Biochemist: What are we starting from, and how does it sit?

The target is UPF0235 protein EYQ54_06265 from a Myxococcales bacterium: MADFPIPKSSPPEPPSASALHVESGPDWVGFWIHVTPRARQERIRGCHGDALRVAVKEPPVGGKANRACQALLAQALGVPRAAIDLDPAARGRRKRVRAHGDPEQLRIRLGALAARARLG

The binder is an antibody Fv: VH: QVQLVQSGGGVVQPRRSLRLSCAASGFTFSKYYMHWVRQAPGKGLEWVAVIFYSGSRTYYADSVKGRFTVSRDNSKNTLYLQMNSLRAEDTSVYYCARLFWGGFGSSYYYEYFDTWGQGTLVTVSS VL: QPVLTQPPSASGSPGQRVTISCSGSSSFSSMDYANWYQQLPGTAPKLLIYSANKRPSGVPDRFSGSKSGTSASLAISGLQSEDEAVYYCAAEPGLFSRGLVFGGGTKLTVL

Modelled complex:
């Protein structure tokens, strides 16, 4: 598994939308997501602690939820699925993501997703 | 009109090198991921390599890792495949292909090769 | 080694329905984004079906795709002589693999 550094998590700060930490490299950004499987609707909005909230319809079985997260993140960030790396060793709902692309553009898109209010 | 025009093939001896080119027109080349796919005579398609739109990341089939290098020059709208240490089993028609992708939600996501080059034959023989 | 397995050949008479299977090895978790390509003799492949069951503009509705588990299927109804070609499925094995995989191809003969 080349080029997939996994930073060790710290105890979380109190959650807020402005708390999403986005690590940047020359052609990538890194961030945490919190996955809700078996959701009624698929969405990316807001944060759970320091992690971007991602809801998928797929069950958490056989990699289905991870594959749906990858596709949904790709669409939301404007990149193909190949640009979205999920940590394959992660087992819970909290997953490390690296997205490849223009870091400035991706950071702007992530900030907008982290700040989104739920539809009424 | 979206086009991919290939060049650089030919007959080479084993252990030699060859560089293939794929010239793109009719689209903003620097916004697309590009792939190489090959087909040995009388055989099926085999994926070879992918390069990200900036050139920053590449991935290869196990059969070519360490011997082939994909690259791109976005100022010249050209994709390249450098093939070193060629073997008889590398004999194939080589295609470049543009990745097209999009969709709404995971149920409507799509990702496929929408445009292919005409193919370039590489023959590796003694 | 991820593998997509297709029958090497298929045949049918004009007007009939033919199906072509594509079965993923254990490293595949789904066929949700599987594609089908048609390759006419001497030409580059052409997209026929994307995301398992969707047709791009310009592909006749007699071509259809389906998926079940780690398998995909292409169906051609109302078979015509111009359908004689090699058909390839293609899919990404999963999050733990970075490669794209093609099936071995199915040579369709119209009788």
């Amino acid at each position: 598994m080349a080029d997939f550094p996994i930073p060790k998590s710290s105890p979380p700060e109190p959650p807020s939308a402005s708390a999403l930490h986005v690590e940047s490299g020359p052609d990538w950004v890194g961030f945490w997501i919190h996955v809700t499987p078996r959701a009624r609707q698929e969405r990316i909005r807001g944060c759970h602690g320091d992690a971007l909230r991602v809801a998928v319809k797929e069950p958490p079985v056989g990699g289905k939820a991870n594959r749906a997260c990858q596709a949904l993140l790709a669409q939301a960030l404007g990149v193909p699925r190949a640009a979205i790396d999920l940590d394959p060793a992660a087992r819970g709902r909290r997953k490390r993501v690296r997205a490849h692309g223009d870091p400035e553009q991706l950071r702007i898109r992530l900030g907008a997703l982290a700040a989104r209010a739920r539809l009424g | 009109q979206v086009q991919l025009v290939q060049s650089g093939g030919g007959v080479v001896q084993p252990r030699r090198s060859l560089r293939l080119s794929c010239a793109a027109s009719g689209f903003t080349f620097s916004k697309y991921y590009m792939h190489w796919v090959r087909q040995a005579p009388g055989k099926g398609l085999e994926w070879v390599a992918v390069i990200f739109y900036s050139g920053s990341r590449t991935y290869y089939a196990d059969s070519v890792k360490g011997r082939f290098t994909v690259s791109r020059d976005n100022s010249k709208n050209t994709l390249y495949l450098q093939m070193n240490s060629l073997r008889a089993e590398d004999t194939s028609v080589y295609y470049c292909a543009r990745l097209f992708w999009g969709g709404f939600g995971s149920s409507y996501y799509y990702e496929y090769f929408d445009t292919w080059g005409q193919g370039t034959l590489v023959t590796v023989s003694s | 080694q991820p593998v997509l397995t297709q029958p090497p050949s298929a045949s049918g008479s004009p007007g009939q329905r033919v199906t072509i299977s594509c079965s993923g090895s254990s490293s595949f978790s789904s066929m949700d984004y599987a594609n089908w390509y048609q390759q006419l003799p001497g030409t580059a492949p052409k997209l026929l079906i994307y995301s398992a069951n969707k047709r791009p503009s310009g592909v006749p509705d007699r071509f259809s795709g389906s998926k079940s588990g780690t398998s995909a299927s292409l169906a051609i109804s109302g078979l015509q002589s111009e359908d004689e070609a090699v058909y390839y499925c293609a899919a990404e094995p999963g999050l733990f693999s970075r490669g794209l995989v093609f099936g071995g191809g199915t040579k369709l003969t119209v009788l």

Structural biologist: It has no reliable placement on the target. Structures and outcomes here are all computed, so experiments might disagree. Numbering runs sequentially along each chain. Binder residues carry HC or LC, for heavy or light chain; unmarked residues are the target's.

Biochemist: What does HC W101F with LC Y33I do?

Structural biologist: Neither original residue, in CDR-H3 and CDR-L1 respectively, has an assignable partner. The mutant ranks about level, so the start remains the reference. HC Phe101 rests against Val79 and Pro80, while LC Ile33 finds no lasting contact.

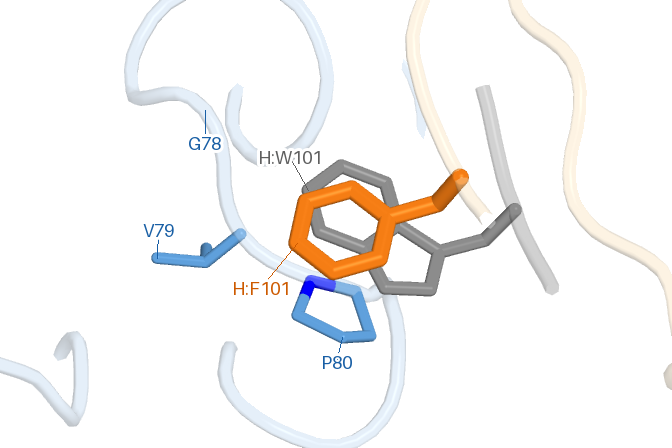
HC W101F beside Gly78, Val79 and Pro80, with the old side chain gray, the new one orange and target residues blue. Each close-up shows one of several predicted models, with close polar atoms joined by dashes; some don't hold up in repeat predictions, and the text doesn't count them.

Biochemist: And HC W101H with LC S30D/A34V?

Structural biologist: These CDR-H3 and CDR-L1 positions also lack defined partners. The predicted gain is large, and this becomes the reference. HC His101 lies against Val79 and Pro80, LC Asp30 forms a salt bridge with Arg67, and LC Val34 has no steady partner. Pairing opposite charges plausibly anchors the pose, though no substitution is isolated.

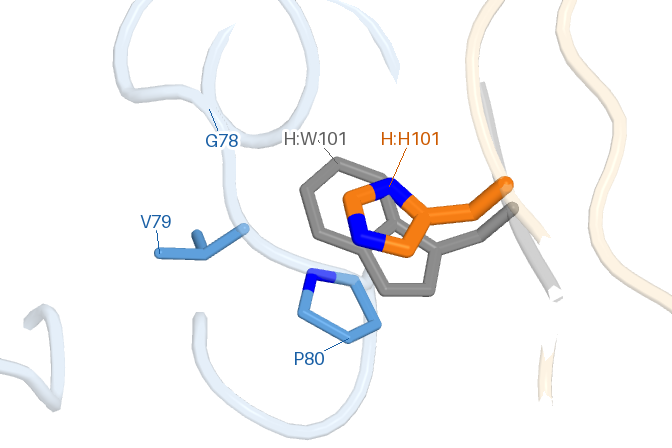
HC W101H with Gly78, Val79 and Pro80.

Biochemist: How about HC S56A with LC Y33K/L95M?

Structural biologist: HC Ser56 in CDR-H2 hydrogen-bonds to Asp27, LC Tyr33 leans on Arg81, and LC Leu95 in CDR-L3 meets Asn66, Arg67 and Gln70. The modelled interaction gets much weaker, and the pose becomes uncertain. Alanine cannot keep that hydrogen bond, and lysine near Arg81 may be repelled.

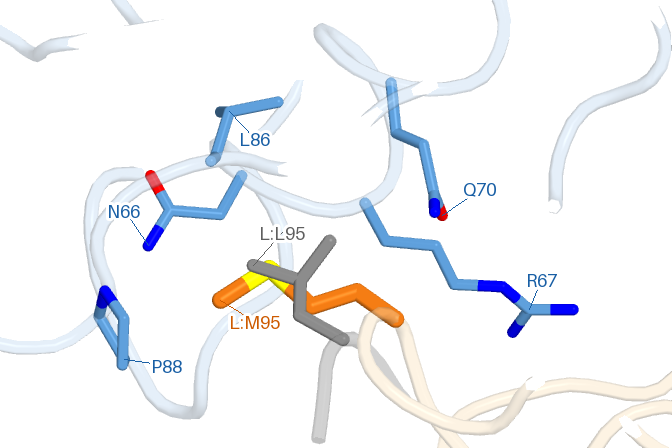
LC L95M with Asn66, Arg67, Gln70, Leu86 and Pro88.

Biochemist: What about HC G105F with LC Y33E?

Structural biologist: The backbone of HC Gly105 in CDR-H3 hydrogen-bonds to Gln75, and LC Tyr33 contacts Arg81. This ranks far lower. LC Glu33 makes salt bridges with Arg67 and Arg81, but HC Phe105 has no stable contact, and neighbouring backbone bonds to Gln75 and Glu42 disappear. The loop may need glycine's flexibility, or the tyrosine ring may matter more than added charge.

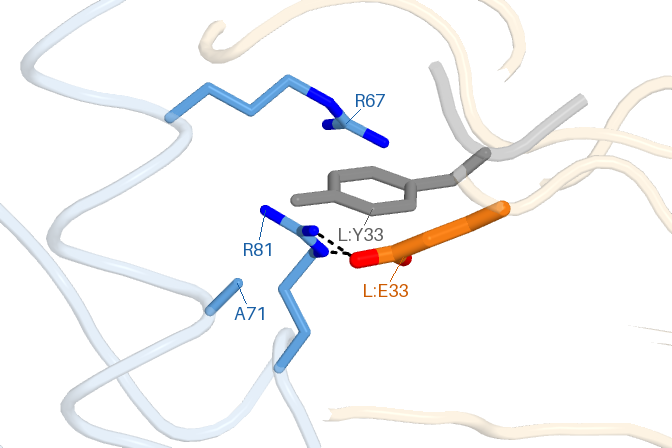
LC Y33E with Arg67, Ala71 and Arg81.

Biochemist: And HC G103N alone?

Structural biologist: HC Gly103 in CDR-H3 only grazes Gln75. The ranking is essentially unchanged, and the reference stays. Asparagine brushes Gln75 and Gly78, while HC Phe104 trades its backbone bond to Gln75 for contact with Ala76 and Leu77. HC Gly105 loses its bond too, so gains and losses may cancel.

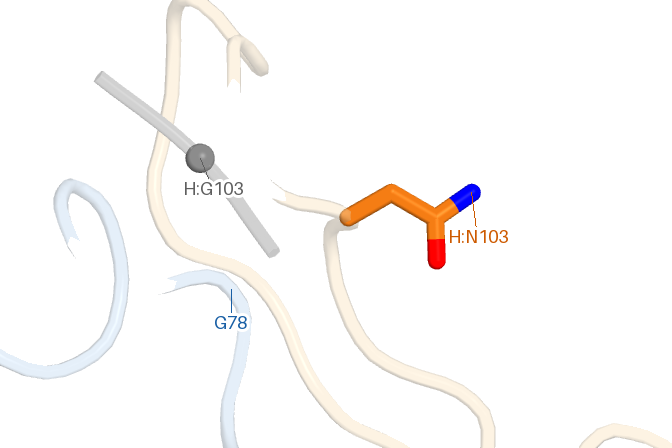
HC G103N near Gly78, with the old binder laid onto the new pose.

Biochemist: What happens with HC F52W/R57S and LC Y33N?

Structural biologist: In CDR-H2, HC Phe52 touches Ala83 and His100, and HC Arg57 lies against Asp27 and His100, hydrogen-bonding to the latter. LC Tyr33 meets Arg81. There is a large predicted loss, with no dependable pose. Tryptophan may crowd its site, while serine and asparagine give up reach and surface.

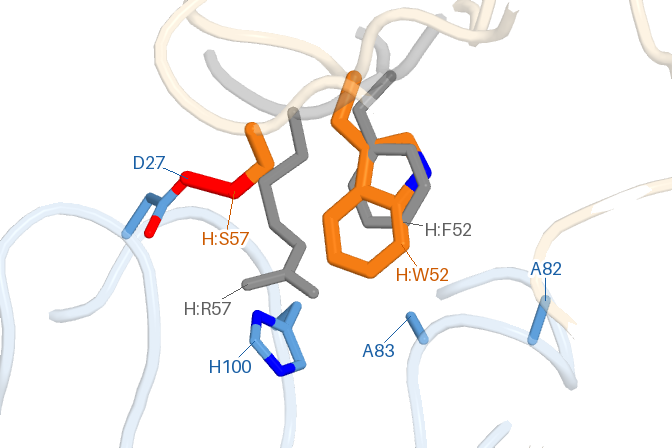
HC F52W/R57S with Asp27, Ala82, Ala83 and His100.

Biochemist: And HC R57Y by itself?

Structural biologist: That replaces the same arginine against Asp27 and His100. The mutant ranks lower. Tyrosine still touches His100, but without the hydrogen bond. HC Ser56 also lets go of Asp27, and HC Glu111 loses its salt bridge to Arg81. A long, positive hydrogen-bond donor probably suits this spot beside an aspartate.

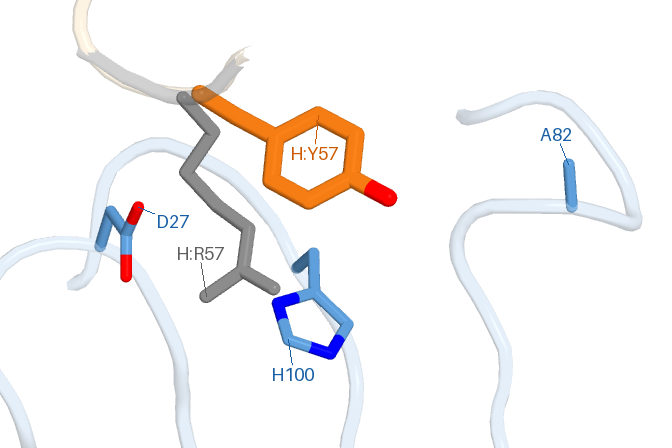
HC R57Y with Asp27, Ala82 and His100, the old binder laid onto the new pose.

Biochemist: What does HC L99I do?

Structural biologist: HC Leu99 in CDR-H3 sits against Pro80. The modelled interaction gets weaker. Isoleucine hardly reaches the proline, and CDR-H3 backbone bonds to Gln75 are lost, despite new contacts elsewhere. Branching nearer the backbone probably fits this ring less well.

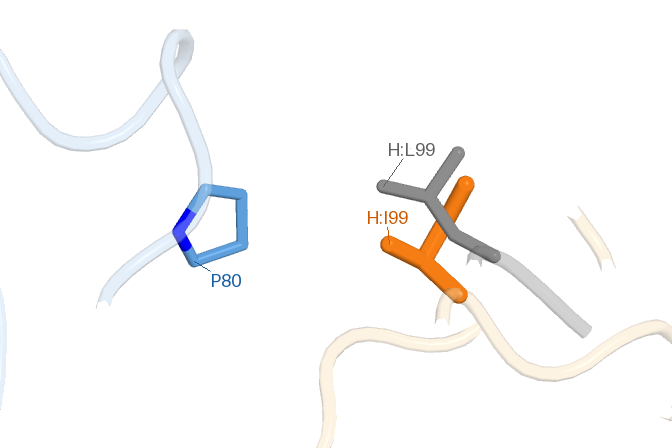
HC L99I beside Pro80.

Biochemist: And LC R98K?

Structural biologist: LC Arg98 in CDR-L3 forms a salt bridge with Asp85. This mutant ranks far higher and becomes the reference. Lysine keeps the bridge, nestles against Ala82 and hydrogen-bonds to its backbone. HC Phe52 shifts from Ala83 to Ala82, and HC Phe104 reaches Leu77 and Arg109. The compact amine seems able to serve both Asp85 and Ala82, which the broader guanidinium does not.

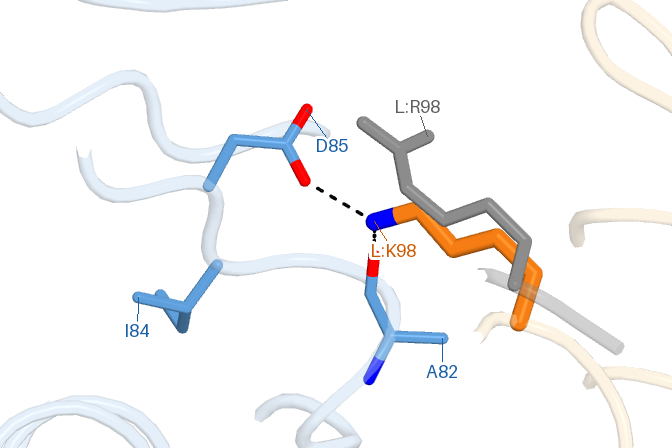
LC R98K with Ala82, Ile84 and Asp85.

Biochemist: What about HC Y33F/Y53F?

Structural biologist: HC Tyr33 in CDR-H1 touches Pro80, and HC Tyr53 in CDR-H2 has no consistent partner. The result is a predicted gain, and both substitutions join the reference. HC Phe33 covers Pro80, Ala82 and Ala83, while HC Phe53 meets Val79, Pro80, His100 and Gly101. Without hydroxyls to bury, the rings probably settle more easily on this largely nonpolar patch, though their shares cannot be separated.

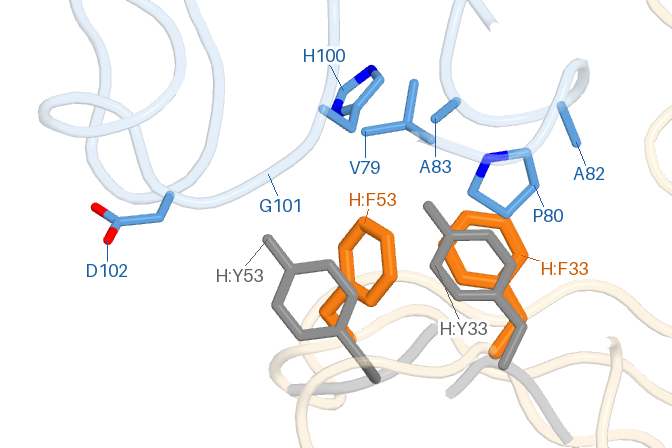
HC Y33F/Y53F with Val79, Pro80, Ala82, Ala83, His100, Gly101 and Asp102.

Biochemist: How does HC F52L/R57G with LC Y33I fare?

Structural biologist: HC Phe52 now contacts Ala82 and His100, HC Arg57 bonds to His100, and LC Tyr33 spans Arg67, Ala71 and Arg81. The mutant ranks much lower. The pose shifts: HC Leu52 keeps only His100, LC Ile33 only Arg81, and HC Gly57 has no firm contact. LC Asp30 also loses its bridge to Arg67. The smaller side chains probably leave both regions undersupported.

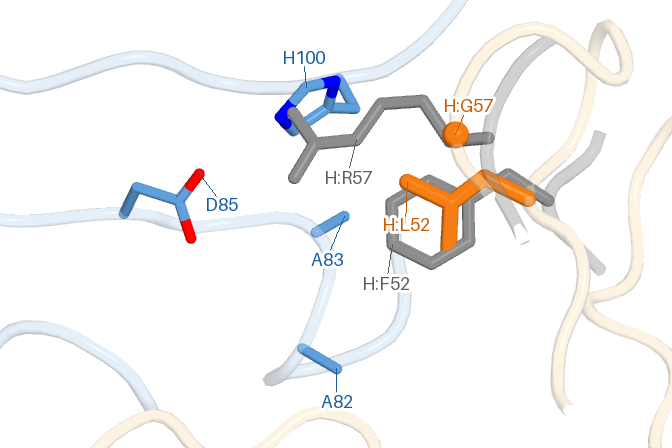
HC F52L/R57G with Ala82, Ala83, Asp85 and His100.

Biochemist: And HC G102P/S106K/Y109I, in CDR-H3?

Structural biologist: HC Gly102 skims Gly78 and Val79, the HC Ser106 backbone bonds to Gln75, and HC Tyr109 lies along Ala74, Gln75 and Arg81. The predicted interaction holds about steady, so the reference stays. Proline and lysine make only glancing contact, while isoleucine meets Ala71, Gln75 and Arg81. LC Asp32 no longer sits close to the like-charged Glu58, which may offset the lost hydrogen bond.

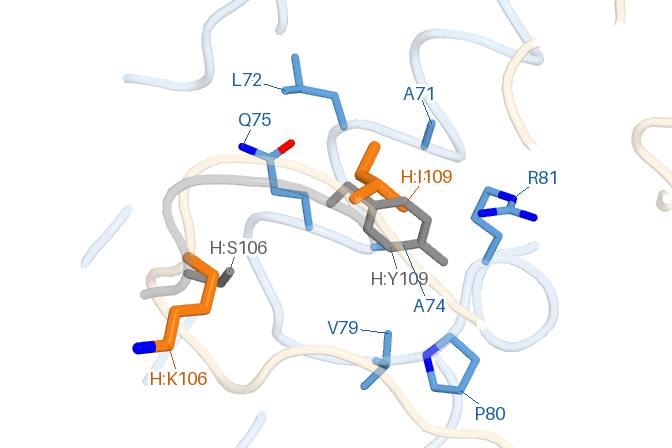
HC S106K/Y109I with Ala71, Leu72, Ala74, Gln75, Val79, Pro80 and Arg81.

Biochemist: What of HC G102L/G105V/E111Q?

Structural biologist: In this loop, HC Gly102 skims Gly78 and Val79, and HC Gly105 now has no regular partner. HC Glu111 touches Pro80 and holds Arg81 through a salt bridge and a hydrogen bond to its backbone. This brings a predicted loss. Glutamine keeps the hydrogen bond but not the bridge, leucine and valine find no steady contact, and HC Phe104 leaves Ala76 and Leu77. Lost charge or a reshaped loop could be responsible.

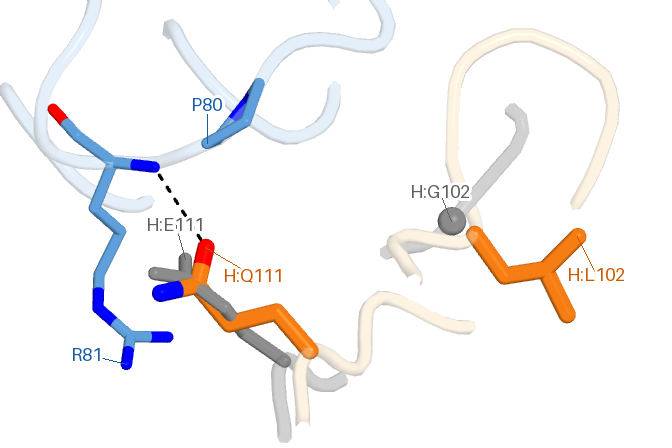
HC G102L/E111Q with Pro80 and Arg81.

Biochemist: And HC H101R/G103A?

Structural biologist: HC His101 rests on Val79 and Pro80, and HC Gly103 brushes Gln75 and Gly78. The modelled interaction weakens. Arginine keeps the histidine's contacts and adds Gly78, but alanine has no lasting partner, and HC Phe104 loses Ala76, Leu77 and Arg109. Displacement of the loop tip is a possible cause, with neither substitution singled out.

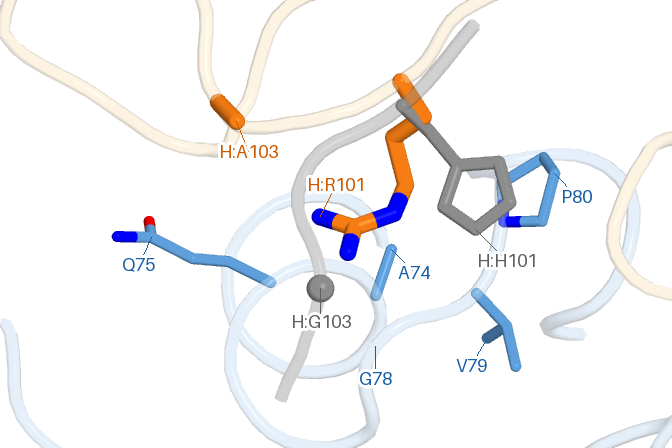
HC H101R/G103A with Ala74, Gln75, Gly78, Val79 and Pro80.

Biochemist: Which design is best overall?

Structural biologist: The one carrying HC Y33F/Y53F/W101H and LC S30D/A34V/R98K. It ranks far above the start, with a confidently predicted interface.

Its sequence is: VH: QVQLVQSGGGVVQPRRSLRLSCAASGFTFSKYFMHWVRQAPGKGLEWVAVIFFSGSRTYYADSVKGRFTVSRDNSKNTLYLQMNSLRAEDTSVYYCARLFHGGFGSSYYYEYFDTWGQGTLVTVSS VL: QPVLTQPPSASGSPGQRVTISCSGSSSFSDMDYVNWYQQLPGTAPKLLIYSANKRPSGVPDRFSGSKSGTSASLAISGLQSEDEAVYYCAAEPGLFSKGLVFGGGTKLTVL

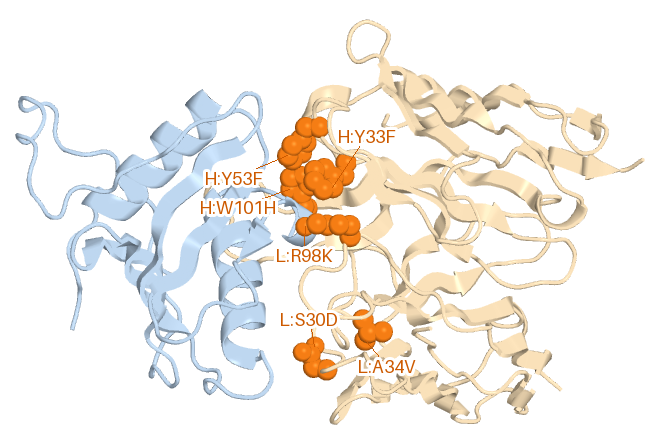
The whole final complex, with the target pale blue, the binder pale orange and side chains that differ from the start as orange spheres.

Biochemist: So what does this target want from a binder?

Structural biologist: The predictions favor close nonpolar cover from Val79 to Ala83 and around His100, supplied by HC Phe33, Phe52, Phe53 and Leu99, alongside HC His101. Around that patch they favor complementary polar groups: LC Lys98 for Asp85 and the Ala82 backbone, HC Arg57 for His100, and HC Ser54 and Ser56 for Asp27. The acidic LC Asp30, LC Glu92 and HC Glu111 pair with the Arg67 and Arg81 face, where LC Tyr33 also lies.

They argue against isoleucine at HC 99 and tyrosine at HC 57. More tentatively, since these changes come in groups, avoid replacing LC Tyr33, resizing HC Phe52, neutralizing HC Glu111, adding bulk at HC Gly105 or pulling HC Phe104 off Ala76 and Leu77.